A nanobody against the dipteran protein GH15501

A methionine on a beta strand of GH15501, a protein from Diptera, lay among the leucines and aromatic residues of the site studied here, bordered by loops rich in asparagine and serine. The binder was a nanobody of 117 residues. All structures and effects on affinity came from computer prediction, and none were measured.

The target sequence, possibly a single domain: MDLHSLFKAVLILYIIRAESSYIVNGLDLQGPIFLHEPPHRVEFSNNSGGLIECSGHGSPPPEVEWTPIPPQQDMVFQLSNGSMMFYPFTAEKYRHEVHATVYRCKLRNLVGTVLSREVHVRGGK

The starting nanobody: QVQLQESGGGLVQPGGSLRLSCAASGFTSPPYLMRWYRQAPGEEREFVAFIFDKYGVTNYADSVKGRFTISRDNGKNTLYLQMNSLKPEDTAVYFCVANDDDGKESWGQGTQVTVSS

Modelled complex:
């Protein structure tokens, strides 16, 4: 066990955490952090549908946005907590720009913005 | 062949309650997503609620939040809609919807709910 490396890692984590928070005019404001960051890969079958979780914490509570925005609202539904749900679909309703693309979840409040990792979606077979 | 059969509709006074049921049959495995829709005369079908059992997620239209509760039995063969604090604007035919093994939507015949003094 290398105590020098552990000390540096702990110090770096402490500095990173401190930079994500500040106090303005007596209010306790905090930039967004992920509570549920989406995974790098999401796969689901056409008959089951799928769900990509995305939620975060911040003060004020952050808004959740997805990019790209799916072009057809009848295929995807965003939950109140920001997670994105894919409805089940027949094979002829498959759209690669919806079911086989790369998404990112974005958390935003007045303090700042954070982006999730890329989410590589493969819906269908 | 997949079949959905709704029941439990009827006439009720404002402020009353009804519990709708939907019996599902013909599925190879229980559907992951089940939904309730409703349609008033002369209007388009409107989303009411869904249960996405695989992920433990439920969701409601704003007009019914806090008044309606969607649920399923442990065997996942019956979908329920508990409707409380009913209003005249809840008057509609209520439909159960599920997706078959190919992802195709199946709709029940509907059950009439009438809220009138």
């Amino acid at each position: 066990m290398d105590l020098h490396s552990l000390f540096k890692a702990v110090l770096i984590l402490y500095i990173i955490r401190a930079e994500s928070s500040y106090i303005v005019n007596g209010l306790d404001l905090q930039g967004p952090i992920f509570l549920h960051e989406p995974p790098h890969r999401v796969e689901f079958s056409n008959n089951s549908g799928g769900l990509i979780e995305c939620s975060g914490h911040g003060s004020p509570p952050p808004e959740v946005e997805w990019t790209p925005i799916p072009p057809q609202q009848d295929m995807v539904f965003q939950l109140s907590n920001g997670s994105m749900m894919f409805y089940p679909f027949t094979a002829e309703k498959y759209r690669h720009e919806v079911h086989a693309t790369v998404y990112r979840c974005k958390l935003r409040n007045l303090v700042g913005t954070v982006l999730s990792r890329e989410v590589h979606v493969r819906g269908g077979k | 062949q997949v079949q959905l059969q709704e029941s439990g509709g009827g006439l009720v006074q404002p402020g009353g309650s009804l519990r709708l049921s939907c019996a599902a049959s013909g599925f190879t495995s229980p559907p992951y997503l089940m939904r309730w829709y409703r349609q008033a005369p002369g209007e388009e079908r409107e989303f009411v609620a869904f249960i996405f059992d695989k992920y433990g997620v439920t969701n409601y239209a704003d007009s019914v939040k806090g008044r309606f509760t969607i649920s399923r039995d442990n065997g996942k063969n019956t979908l329920y809609l508990q409707m409380n604090s009913l209003k005249p604007e809840d008057t509609a035919v209520y439909f159960c919807v599920a997706n078959d093994d190919d992802g195709k939507e199946s709709w029940g015949q509907g059950t009439q709910v009438t809220v009138s003094s």

Numbering runs sequentially along each chain, without an antibody scheme. In the starting model, the nanobody's Leu33 lay against the target's Met85, Tyr87 and Pro88. CDR2 covered a neighbouring strand surface, while the CDR3 backbone hydrogen-bonded to the target's Asn46 and Asn47. Each design was compared with the baseline, the best sequence up to that point.

Serine in place of Arg35, in CDR1, was expected to reduce affinity sharply. The arginine had rested against the target's Tyr87, and without it no reliable binding pose emerged. Serine was probably too short to reach the ring.

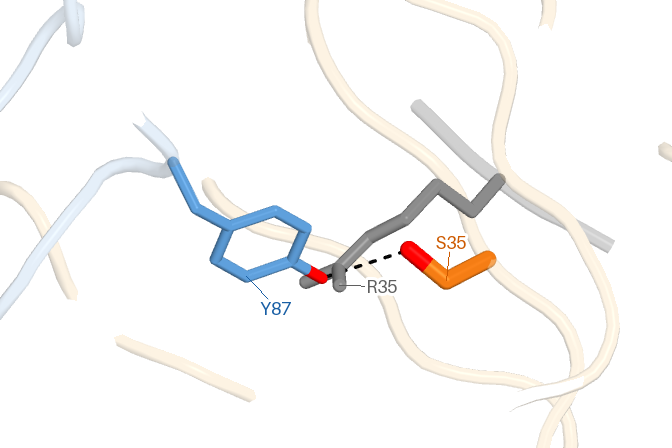
Serine in place of Arg35 near Tyr87, with the old side chain gray, the new one orange and target residues blue. The close-ups each come from a single predicted structure, whose polar contacts are dashed; only those that persist from model to model count as bonds in the text.

A large loss of affinity was predicted for tyrosine in place of Phe50, in CDR2. The phenylalanine had sat against the target's Phe77, Leu79 and Met85, whereas the variant could not be placed with confidence. Burying a hydroxyl in that greasy patch may have been costly.

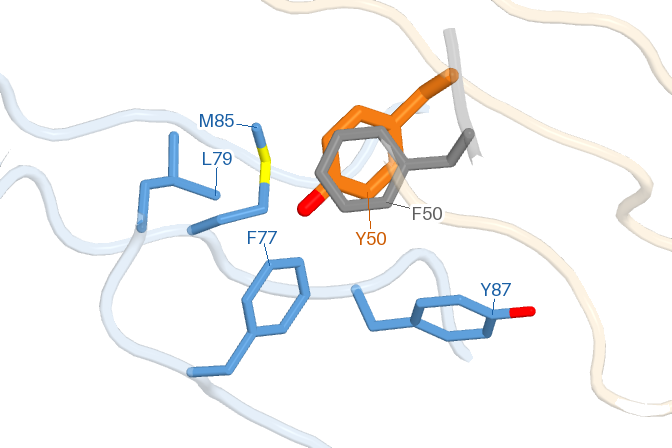
Tyrosine in place of Phe50, with the target's Phe77, Leu79, Met85 and Tyr87.

Tyrosine in place of Asp100, in CDR3, was expected to reduce affinity greatly. The aspartate had only grazed the target's Asn47, so lost contact hardly explained the uncertain pose that followed.

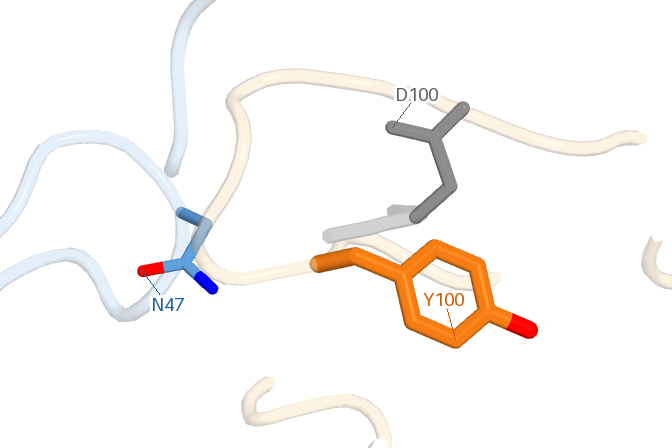
Tyrosine in place of Asp100, overlaid on the earlier pose near the target's Asn47.

With glutamate in place of Asp100, expected affinity fell, though less steeply. The charge was preserved, yet the pose was again unreliable. Perhaps the short aspartate helped shape the loop.

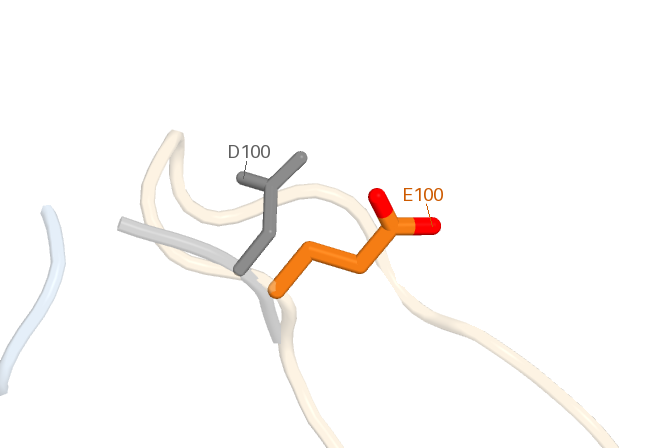
Glutamate in place of Asp100, with no target residue close enough to be drawn.

The next design combined tyrosine in place of Phe50 with arginine in place of Gly103, and was expected to bind far more weakly. The CDR3 glycine had skimmed the target's Asn46, Asn47 and Pro88 through Thr90. No dependable pose remained, but the tyrosine had done that alone, leaving the arginine's role unknown.

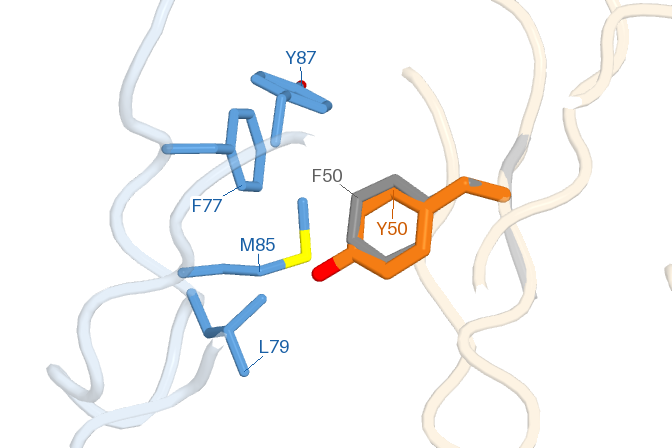
Tyrosine in place of Phe50, overlaid on the earlier pose beside the target's Phe77, Leu79, Met85 and Tyr87.

Lysine in place of Gly103 brought a steep drop in expected affinity. The model no longer settled on a pose, suggesting that a long side chain would not fit where glycine had approached the target's loops.

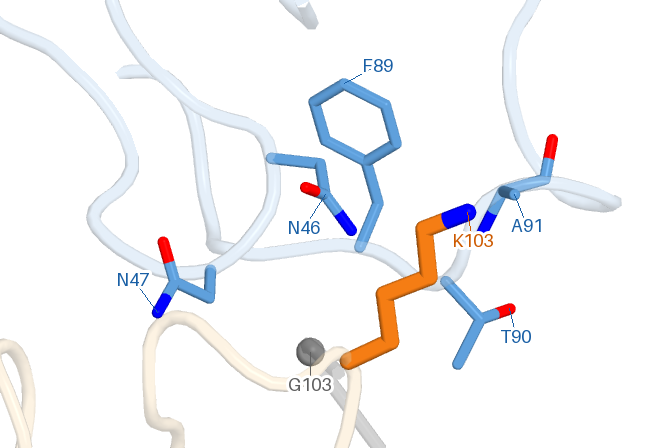
Lysine in place of Gly103, overlaid on the earlier pose near the target's Asn46, Asn47, Phe89, Thr90 and Ala91.

Together, valine in place of Phe50 and methionine in place of Gly103 were expected to reduce affinity severely. Valine offered less surface to the hydrophobic patch, and methionine added bulk beside the loops. Either could have caused the loss of a credible pose.

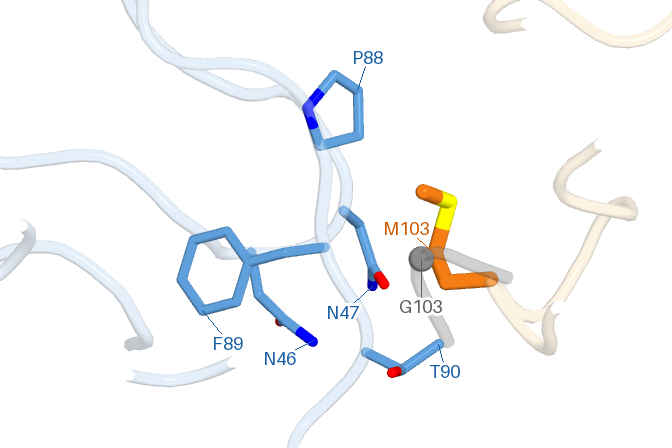
Methionine in place of Gly103, with the target's Asn46, Asn47, Pro88, Phe89 and Thr90.

Predicted affinity was much lower with leucine in place of Tyr55, in CDR2. The ring had covered the target's Gly50 and Leu51, and the variant's placement was doubtful. Hydrophobic character alone apparently did not suffice there.

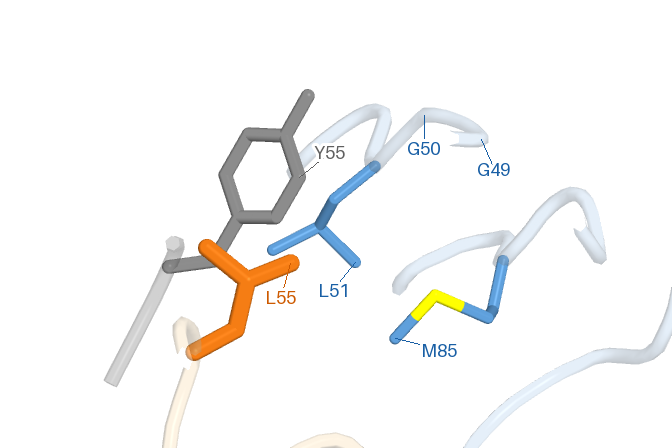
Leucine in place of Tyr55, with the target's Gly49, Gly50, Leu51 and Met85.

Aspartate in place of Asn59, in CDR2, was expected to enhance affinity greatly. The asparagine had just brushed the target's Phe77. The aspartate lay against Leu79 and hydrogen-bonded to both the backbone and side chain of Ser80, a natural partner for a carboxylate. The nanobody's Tyr55 also gained a hydrogen bond to the target's Leu51 backbone. This design became the baseline.

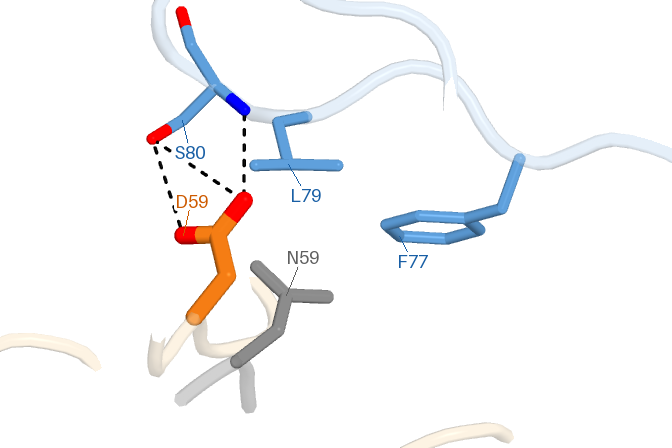
Aspartate in place of Asn59, with the target's Phe77, Leu79 and Ser80.

Pairing tyrosine in place of Leu33 with alanine in place of Asn99 was expected to reduce affinity substantially. The tyrosine kept the target's Tyr87 and Pro88 but lost Met85, while the alanine, in CDR3, still met Pro88. The hydrogen bond from the nanobody's Tyr55 also disappeared. Poorer coverage of the methionine was a plausible cause, although the swaps were not separated.

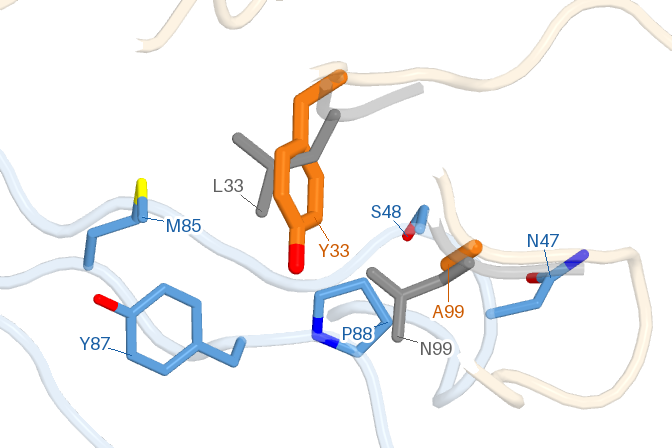
Tyrosine in place of Leu33 and alanine in place of Asn99, with the target's Asn47, Ser48, Met85, Tyr87 and Pro88.

Glutamate in place of Tyr55, together with arginine in place of Lys104, left expected affinity essentially unchanged. The glutamate lost the tyrosine's hydrogen bond and most of its contact, but the nanobody's Phe52 and Val57 now reached the target's Leu51. In CDR3, arginine sat more closely against the target's Thr90 than lysine had. These gains may have offset the loss, and neither swap was kept.

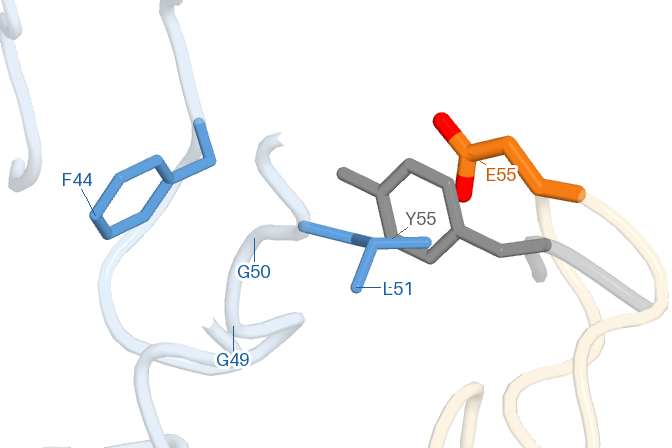
Glutamate in place of Tyr55, with the target's Phe44, Gly49, Gly50 and Leu51.

A gain in affinity was predicted for isoleucine in place of Phe50 combined with serine in place of Asp53, both in CDR2. Isoleucine retained the target's Met85 but gave up Phe77 and Leu79, and neither residue at position 53 made lasting contact. The contacts did not explain the gain or show which swap supplied it. Both entered the baseline.

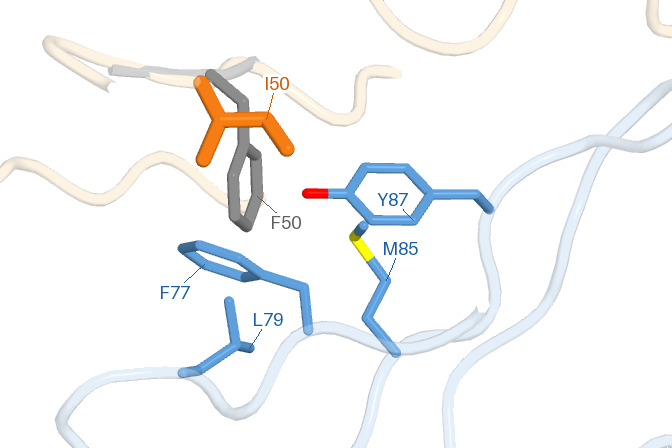
Isoleucine in place of Phe50, with the target's Phe77, Leu79, Met85 and Tyr87.

Valine in place of Asn99 was expected to reduce affinity markedly. The asparagine had lain against the target's Pro88, and the variant had no trustworthy pose. Since the design carrying alanine had also suffered, the polar amide may have supported CDR3.

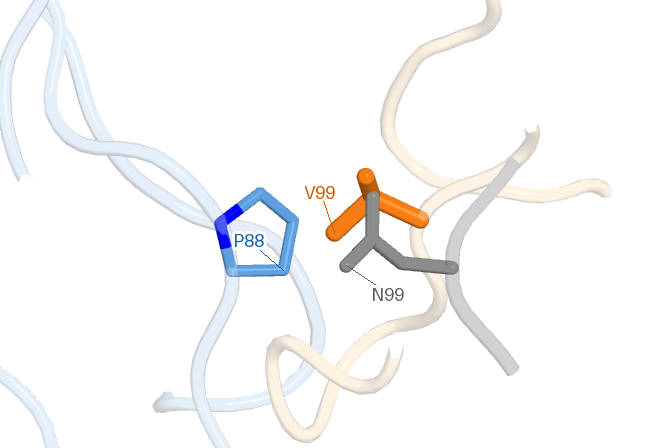
Valine in place of Asn99, overlaid on the earlier pose beside the target's Pro88.

Restoring asparagine in place of Asp59 caused a large fall in expected affinity. The aspartate had gripped the target's Leu79 and Ser80, and with the neutral amide the pose became uncertain, pointing to a role for the charge.

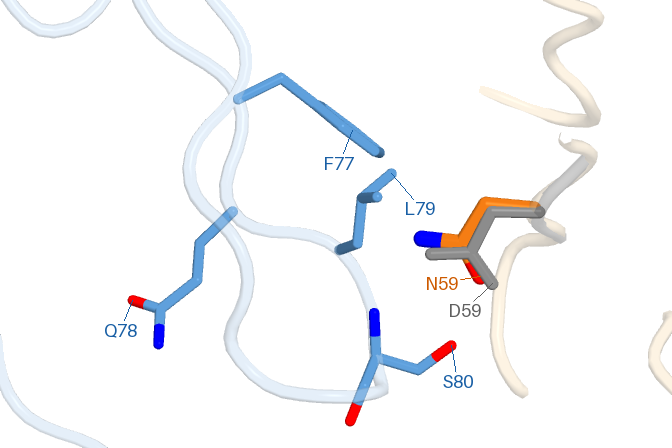
Asparagine in place of Asp59, overlaid on the earlier pose near the target's Phe77, Gln78, Leu79 and Ser80.

Histidine in place of Phe52, in CDR2, was expected to enhance affinity. Phenylalanine had lain along the target's Ser48, Gly49, Gly50 and Met85. Histidine kept Met85 and hydrogen-bonded to the Ser48 backbone, so a small polar ring seemed to suit this exposed main chain. Nearby, the nanobody's Ile50 shifted from Met85 to Phe77, its Tyr55 moved its backbone hydrogen bond from Leu51 to Gly49, and its Lys54 lost one to Ser48. The histidine joined the baseline.

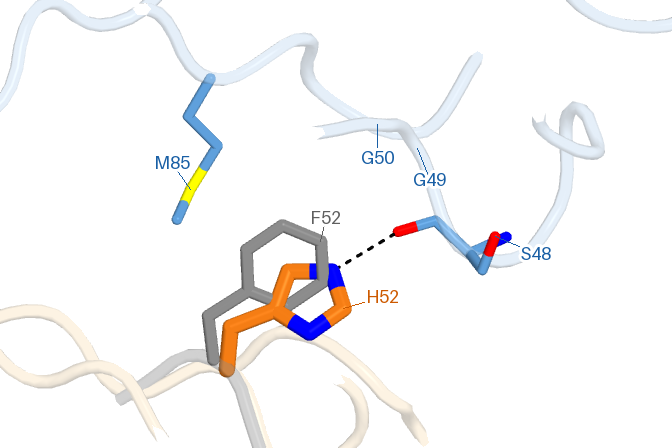
Histidine in place of Phe52, with the target's Ser48, Gly49, Gly50 and Met85.

Expected affinity declined with tyrosine in place of His52. Tyrosine still met the target's Met85 and hydrogen-bonded to the backbone from Ser48 through Gly50, while the nanobody's Ile50, Asp101 and Lys104 gained contacts. However, its Tyr55 lost the bond to the target's Gly49. The larger ring may have competed with that neighbour, though the contacts gave no clear explanation.

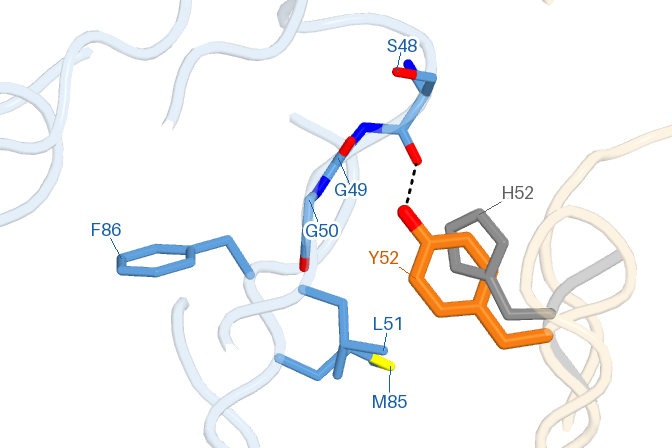
Tyrosine in place of His52, with the target's Ser48, Gly49, Gly50, Leu51, Met85 and Phe86.

On the histidine baseline, asparagine in place of Asp59 was expected to reduce affinity sharply. The amide kept the hydrogen bonds to the target's Ser80 and touched Phe77 and Leu79, so the contacts alone did not account for the drop. A charged acceptor may simply have made stronger bonds.

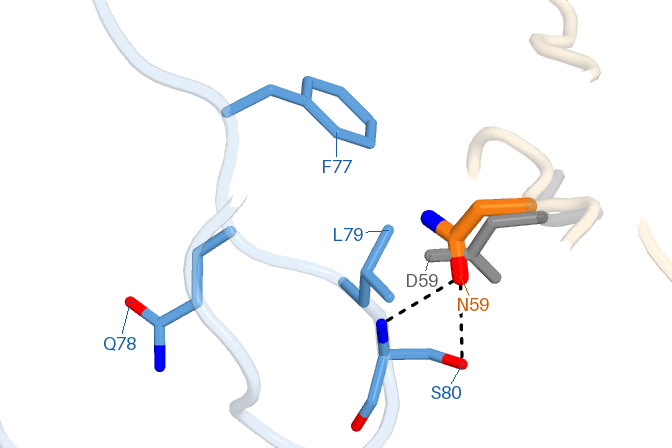
Asparagine in place of Asp59, with the target's Phe77, Gln78, Leu79 and Ser80.

The best design overall carried Ile50, His52, Ser53 and Asp59. Its interface was confidently modelled, and its expected affinity was far above that of the start.

Its sequence: QVQLQESGGGLVQPGGSLRLSCAASGFTSPPYLMRWYRQAPGEEREFVAIIHSKYGVTDYADSVKGRFTISRDNGKNTLYLQMNSLKPEDTAVYFCVANDDDGKESWGQGTQVTVSS

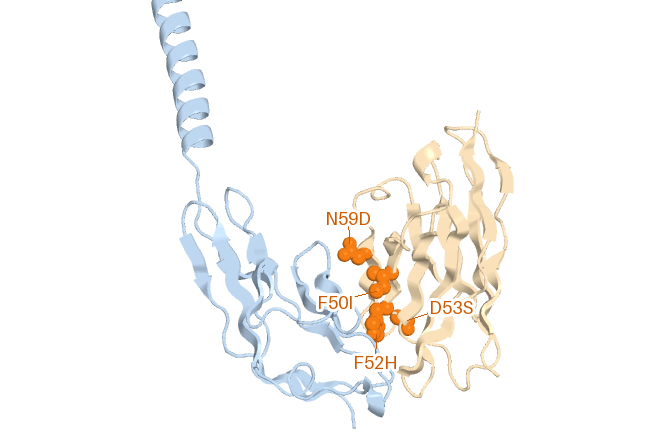
The final complex, with the target pale blue, the nanobody pale orange and the changed side chains as orange spheres.

The predictions favored a binder that covered this target's hydrophobic patch and hydrogen-bonded to its rim. The clearest preference was for aspartate at nanobody position 59, facing the target's Ser80, followed by histidine at 52, facing the Ser48 backbone. Between them, the nanobody's Phe47 and Ile50 covered Phe77 and its Val57 covered Leu79 and Met85, though isoleucine was only tested alongside Ser53. Leu33, Arg35 and Asn99 of the nanobody were best kept against the target's Met85, Tyr87 and Pro88, as were its Asp100 and Gly103 in CDR3, whose backbone met the target's Asn46. Tyr55 suited the target's Gly49 to Leu51, although glutamate was tolerated there alongside Arg104. The predictions argued against asparagine at 59, tyrosine at 50 or 52, serine at 35, leucine at 55, valine at 99 and larger side chains at 100 or 103.